# A nanobody against a SnoaL-like domain-containing protein

How does a binder grip a surface that mixes acidic side chains, exposed backbone and a few nonpolar rings? This site on a SnoaL-like domain-containing protein poses that problem: polar groups that give up water need new partners, while rings need a close fit.

Target sequence: MDPTRAAVEAHWRTSESGDSEAEHAIYSDDAILDYPQSGERFRGRTTIAAQRGGHPAERDFTVLRIVGSGNLWVSECIITYDGVPTYSVSVMEFAQEKVVHETQYFATTFGAPAWRIAIAEPMPGRRIEKA

Starting nanobody: QVQLQESGGGLVQPGSSLRLSCAASGFTLRLTNMHWVRQAPGKGPEWVSSIYGRRGKINYATSVKGRFSISRDNPSKTLYLQMNSLRPEDSAVYYCAAYFRIPGPFGPSYIEYRGQGTQVTVSS

Modelled complex:
Amino acid sequence: MDPTRAAVEAHWRTSESGDSEAEHAIYSDDAILDYPQSGERFRGRTTIAAQRGGHPAERDFTVLRIVGSGNLWVSECIITYDGVPTYSVSVMEFAQEKVVHETQYFATTFGAPAWRIAIAEPMPGRRIEKA
Amino acid sequence: QVQLQESGGGLVQPGSSLRLSCAASGFTLRLTNMHWVRQAPGKGPEWVSSIYGRRGKINYATSVKGRFSISRDNPSKTLYLQMNSLRPEDSAVYYCAAYFRIPGPFGPSYIEYRGQGTQVTVSS
């Protein structure tokens, strides 16, 4: 088992369990977390942990896929906010076995628009949600 | 009408304990995400602790973990913060806050209700 993959898996497991110290152990002291969609940057493990701990909603995590090698890893997750699903992508850059930079994207669900629904097929195990 | 009323603050010496209460009305406490936030003079708000409604998760800020304990008593509609081993840097006005989801143009937004706050002063 790749030890970096194991660290990423542990990060998501501890995020789900709400163990903030263990959740944030993956980061270097001066790690940077970027949210490009809002333009926010959080500098340092302490700041990253603080802004996550104060979140208004109860979060639950489902990991869909972890892909990576070496110092670049991508996690695809469903994060529910009080039961409402959001898709997220987390891009983690490592140095010396710690995350030094994470970029995270969030997307709400949306319905399939009418103009293209006839040429789509459902993903396995899914039904297409019309707009 | 959502209403929150904090109480239990006071002037204490370092190492003391206090228990803050937050009387809640106008909503179902058990199902609501509740937080304690504090604000010291000249500083921005600092999140302290949360207890969530859906699954009951509890989180603490690193600065208070192991010393503070959040709880709620749903029959009496009261949220609590037990503060042990108080330090001068814990001095602040403490607010309980309730967050409610509302629709937003880029996904859900939250409206916050908080009370008037209760002063905690820790000094030698």

All structures and binding effects here are computed, not measured. Numbering is sequential along each chain rather than by an antibody scheme, and residues belong to the binder unless labelled as the target's. Each mutant is built from and compared with the reference, the best design so far.

## The binding loops: CDR1, CDR2 and CDR3

Q: What does leucine in place of Tyr52, in CDR2, do?

A: It is predicted to diminish binding. Tyr52 hydrogen-bonds to the backbone of target His55 and rests against target Ala57 and Glu58. Leucine lacks both ring and hydroxyl, a plausible cause, although this mutant cannot be placed reliably.

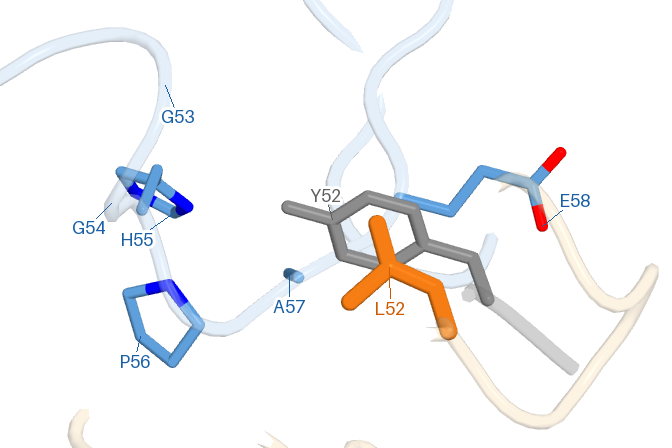
Leucine (new, orange) in place of Tyr52 (old, gray), with target Gly53 through Glu58 (blue). These views use one predicted model apiece and draw its polar contacts as dashes; the discussion ignores those that don't recur across predictions.

Q: How does methionine in place of Asn33, in CDR1, fare?

A: Predicted binding is weaker, and the pose is uncertain. Asn33 hydrogen-bonds to target Asp82 and the backbone of target Pro56, which methionine's side chain presumably cannot imitate.

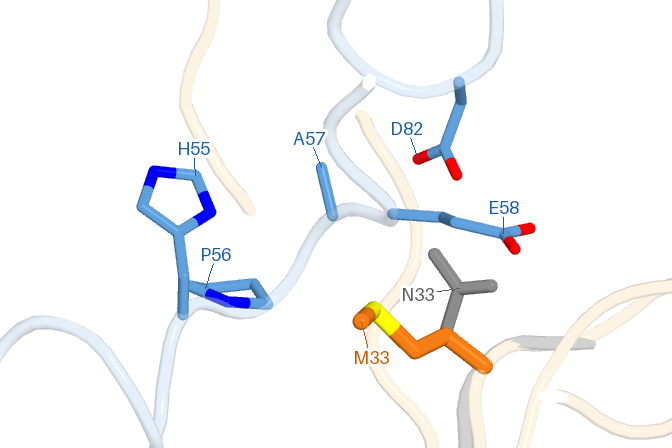
Methionine in place of Asn33, overlaid on the reference pose, near target Pro56 and Asp82.

Q: What about phenylalanine in place of Gly107, in CDR3?

A: Predicted affinity increases, making this the reference. Glycine has no lasting contact, whereas the ring settles against target Tyr81, Thr86 and Phe106, probably burying nonpolar surface.

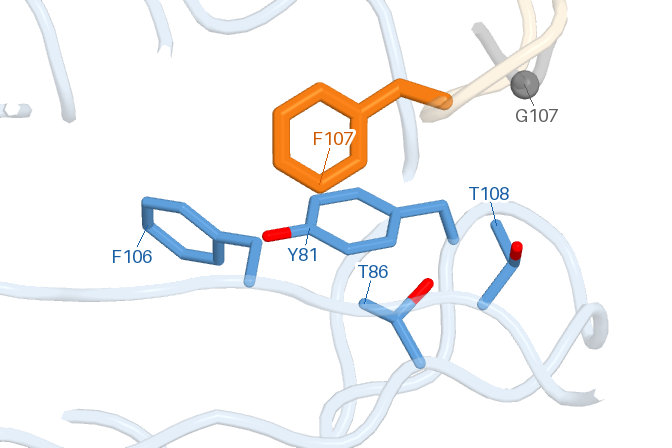
Phenylalanine in place of Gly107, with target Tyr81, Thr86, Phe106 and Thr108.

Q: What follows from aspartate in place of Pro108, next door?

A: Predicted binding is about the same, so the reference stays. Neither residue engages the target steadily, though Phe107 loses contact with target Tyr81.

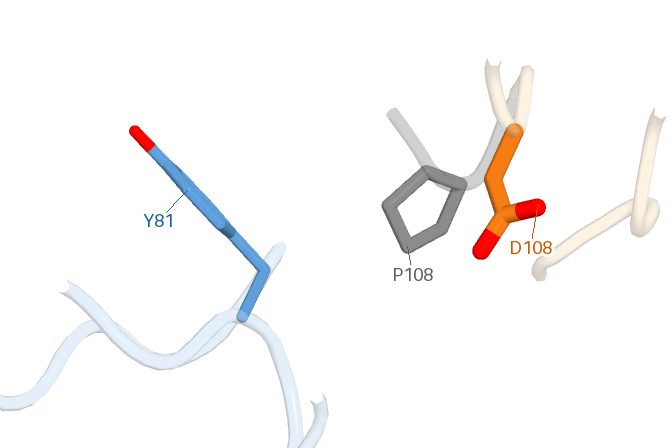
Aspartate in place of Pro108, near target Tyr81.

Q: And histidine in place of Asn33, in CDR1?

A: Predicted affinity decreases sharply, and no dependable pose emerges. Histidine can form hydrogen bonds, but like methionine it may be too large to reproduce asparagine's bonds to target Pro56 and Asp82.

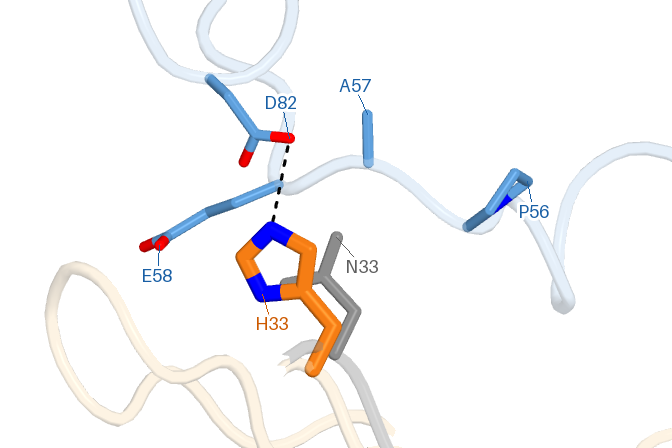
Histidine in place of Asn33, near target Pro56 and Asp82.

Q: What does alanine in place of Gly53, in CDR2, do?

A: It is predicted to boost binding and is kept. The contacts do not explain why: both residues only graze target Glu58, and Tyr110 loses a hydrogen bond to target Asp82. Alanine may stiffen the loop.

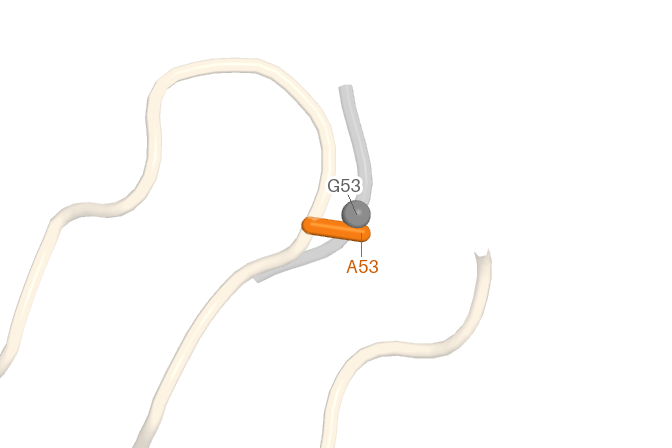
Alanine in place of Gly53, with no target residue close enough to draw.

## CDR1 and the middle of CDR3

Q: What happens with lysine in place of Arg30, in CDR1, plus aspartate in place of Pro108?

A: Predicted affinity holds level, and neither is kept. Both positions lack stable target contacts before and after, while Phe107 loses its contact with target Phe106.

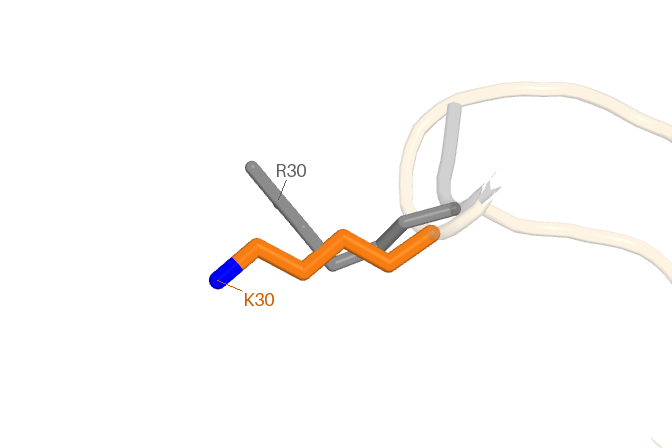
Lysine in place of Arg30, with no target residue in range.

Q: How does aspartate in place of Pro108 fare alone, now that Ala53 is present?

A: Predicted binding is essentially unchanged, so proline stays. Again, neither side chain finds a steady partner.

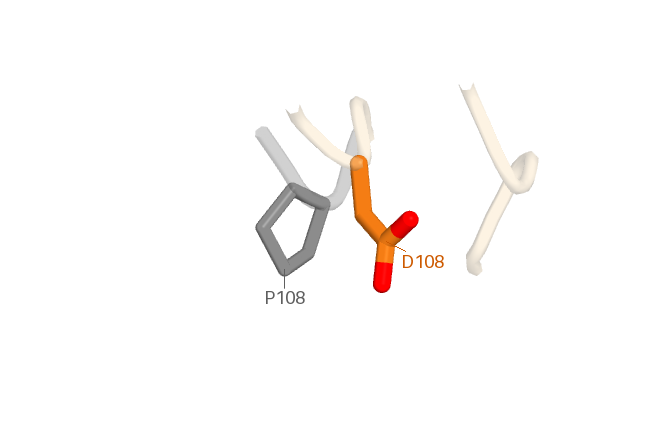
Aspartate in place of Pro108, with no target residue in range.

Q: What about serine in place of Phe106, in CDR3, together with aspartate in place of Pro108?

A: Predicted binding is stronger, and both enter the reference. Phe106 only brushes target Thr108, whereas Ser106 lies against target Val84 and hydrogen-bonds to target Thr86, which Phe107 now also contacts. Asp108 still has no steady partner. Serine looks the likelier contributor, but is not tested alone.

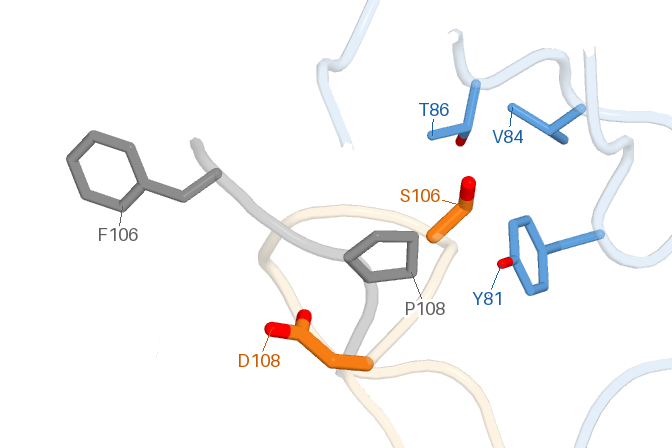
Serine in place of Phe106 and aspartate in place of Pro108, with the old binder overlaid on the new pose, near target Tyr81, Val84 and Thr86.

## CDR2 and CDR3 along the target's loop

Q: What comes of arginine in place of Lys57, in CDR2, with glycine in place of Phe107?

A: The pair is predicted to diminish binding. Arginine preserves lysine's contacts, including salt bridges to target Glu16 and Asp60. Glycine gives up a backbone hydrogen bond to target His55 and packing against target Tyr81, Thr86, Phe106 and Thr108, while Gly56 loses its bond to target Glu58. The missing ring is the likelier cause.

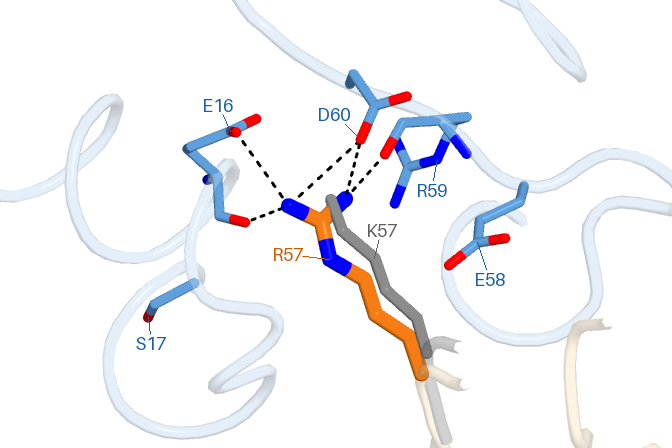
Arginine in place of Lys57, near target Glu16, Glu58 and Asp60.

Q: And lysine in place of Arg55, in CDR2, with valine in place of Tyr110, in CDR3?

A: Predicted binding is much weaker. Lysine keeps the salt bridge to target Asp60 but loses that to target Glu16. Valine reaches target Pro56 but no longer target Ala57, and Phe107 parts from target Thr86. Shorter reach at either position could be responsible.

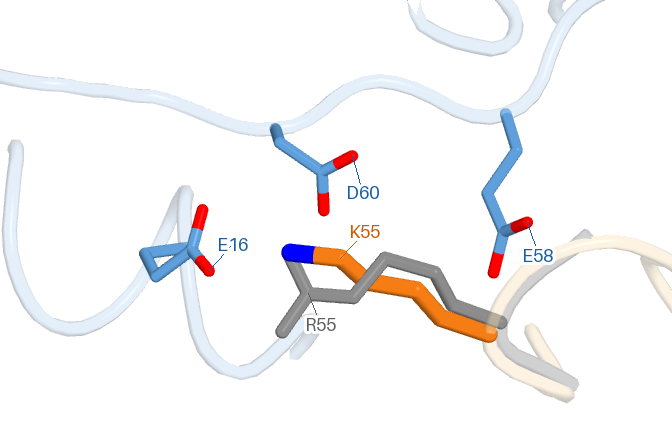
Lysine in place of Arg55, with target Glu16, Glu58 and Asp60.

Q: What do glutamine in place of Ser50 and asparagine in place of Tyr52 do in CDR2?

A: Predicted affinity decreases greatly, leaving no trustworthy pose. Ser50 skims target Gly53 and Gly54, where glutamine might crowd, and asparagine may miss tyrosine's packing against target Ala57 and Glu58. Their effects cannot be separated.

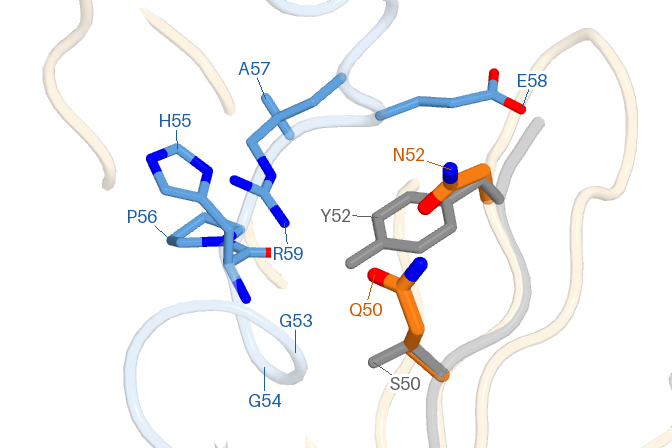
Glutamine in place of Ser50 and asparagine in place of Tyr52, overlaid on the reference pose, with target Gly53 through Arg59.

Q: How does arginine in place of Lys57 fare with serine in place of Pro105, in CDR3?

A: Predicted affinity increases, and both are carried forward. Arginine retains the salt bridges and adds packing against target Glu16, while serine loses proline's faint touch on target Thr108. Target His55 gains a hydrogen bond from Asp108 and packing from Tyr110. CDR3 may be resettling, but neither mutation can take sole credit.

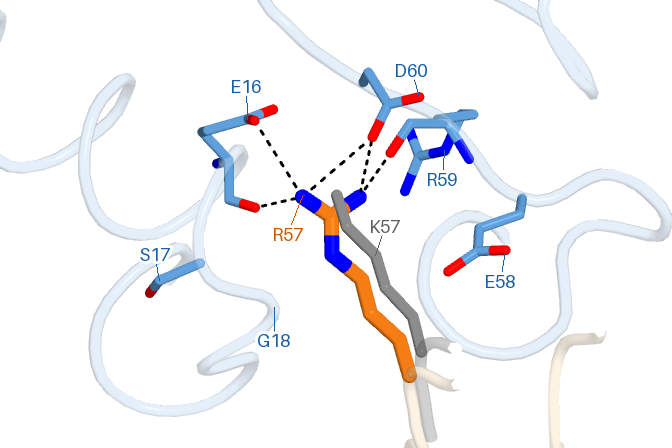
Arginine in place of Lys57, with target Glu16 through Gly18 and Glu58 through Asp60.

## Across the rim and centre of the interface

Q: What does lysine in place of Arg30 do alone?

A: Predicted binding hardly moves, and arginine stays. Neither residue holds a target contact.

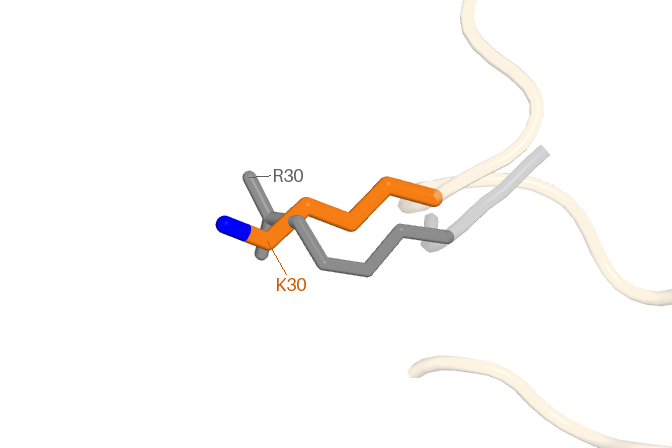
Lysine in place of Arg30, with no target residue near enough to show.

Q: What about tyrosine in place of Arg55 with arginine in place of Tyr110?

A: They are predicted to diminish binding severely, and the pose is unresolved. Tyrosine cannot replace Arg55's salt bridges to target Glu16 and Asp60, and arginine may fit poorly where Tyr110 meets target His55 and Pro56. Either could matter.

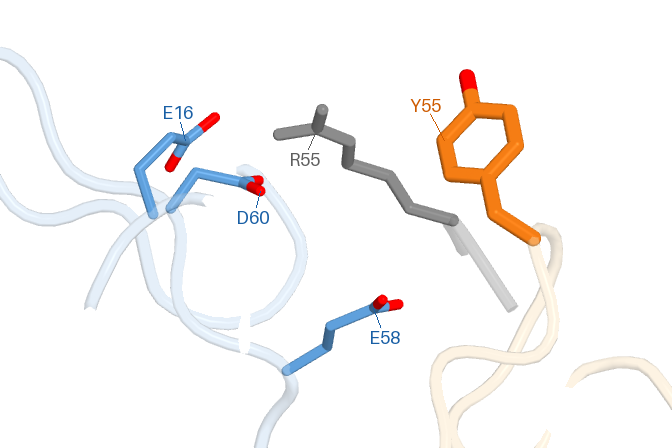
Tyrosine in place of Arg55, overlaid on the reference pose, with target Glu16, Glu58 and Asp60.

Q: How does histidine in place of Tyr52 fare?

A: Predicted binding is far weaker. Histidine still touches target Glu58, but loses target Ala57 and the hydrogen bonds to the backbone of target Gly53 and His55. Arg54 and Arg57 also shed contacts, though Arg101 gains one with target Val84. Tyrosine's length and hydroxyl seem to matter beyond simply having a ring.

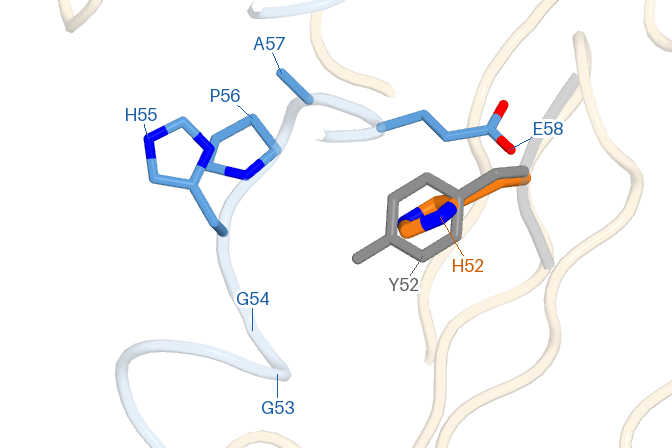
Histidine in place of Tyr52, with target Gly53 through Glu58.

Q: What does proline in place of Asp108 do?

A: Predicted affinity decreases, so aspartate stays. Proline leans on target Tyr81 but forfeits the hydrogen bond and packing with target His55. Aspartate, neutral earlier, apparently helps once its loop brings it to that partner.

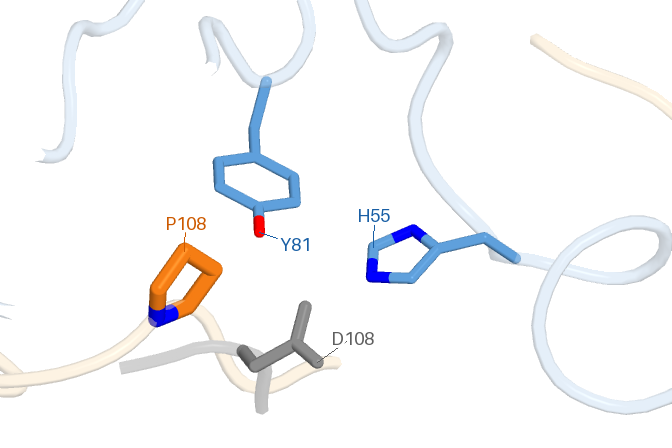
Proline in place of Asp108, with target His55 and Tyr81.

## The whole interface

The best design carries Ala53, Arg57, Ser105, Ser106, Phe107 and Asp108. Its predicted binding is far stronger than the starting nanobody's, and its interface is modelled with confidence.

Final sequence: QVQLQESGGGLVQPGSSLRLSCAASGFTLRLTNMHWVRQAPGKGPEWVSSIYARRGRINYATSVKGRFSISRDNPSKTLYLQMNSLRPEDSAVYYCAAYFRIPGSSFDSYIEYRGQGTQVTVSS

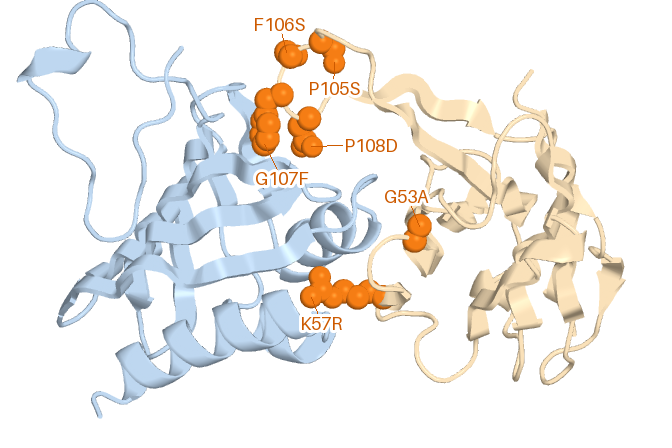
The final complex, with the target pale blue, the binder pale orange and the mutated side chains as orange spheres.

The predictions favor a compact amide at position 33 and tyrosine at 52, both bonding to exposed target backbone. They favor arginines at 55 and 57 facing target Glu16 and Asp60, and tyrosine at 110 over target Pro56, although that evidence comes from paired mutations.

In CDR3, they favor phenylalanine at 107 against the target's aromatic patch, with aspartate at 108 when serines occupy 105 and 106. Alanine is preferred to glycine at 53, while position 30 accepts arginine or lysine alike. They argue against enlarging Asn33, replacing Tyr52, stripping the ring from 107, or changing Arg55 and Tyr110 together.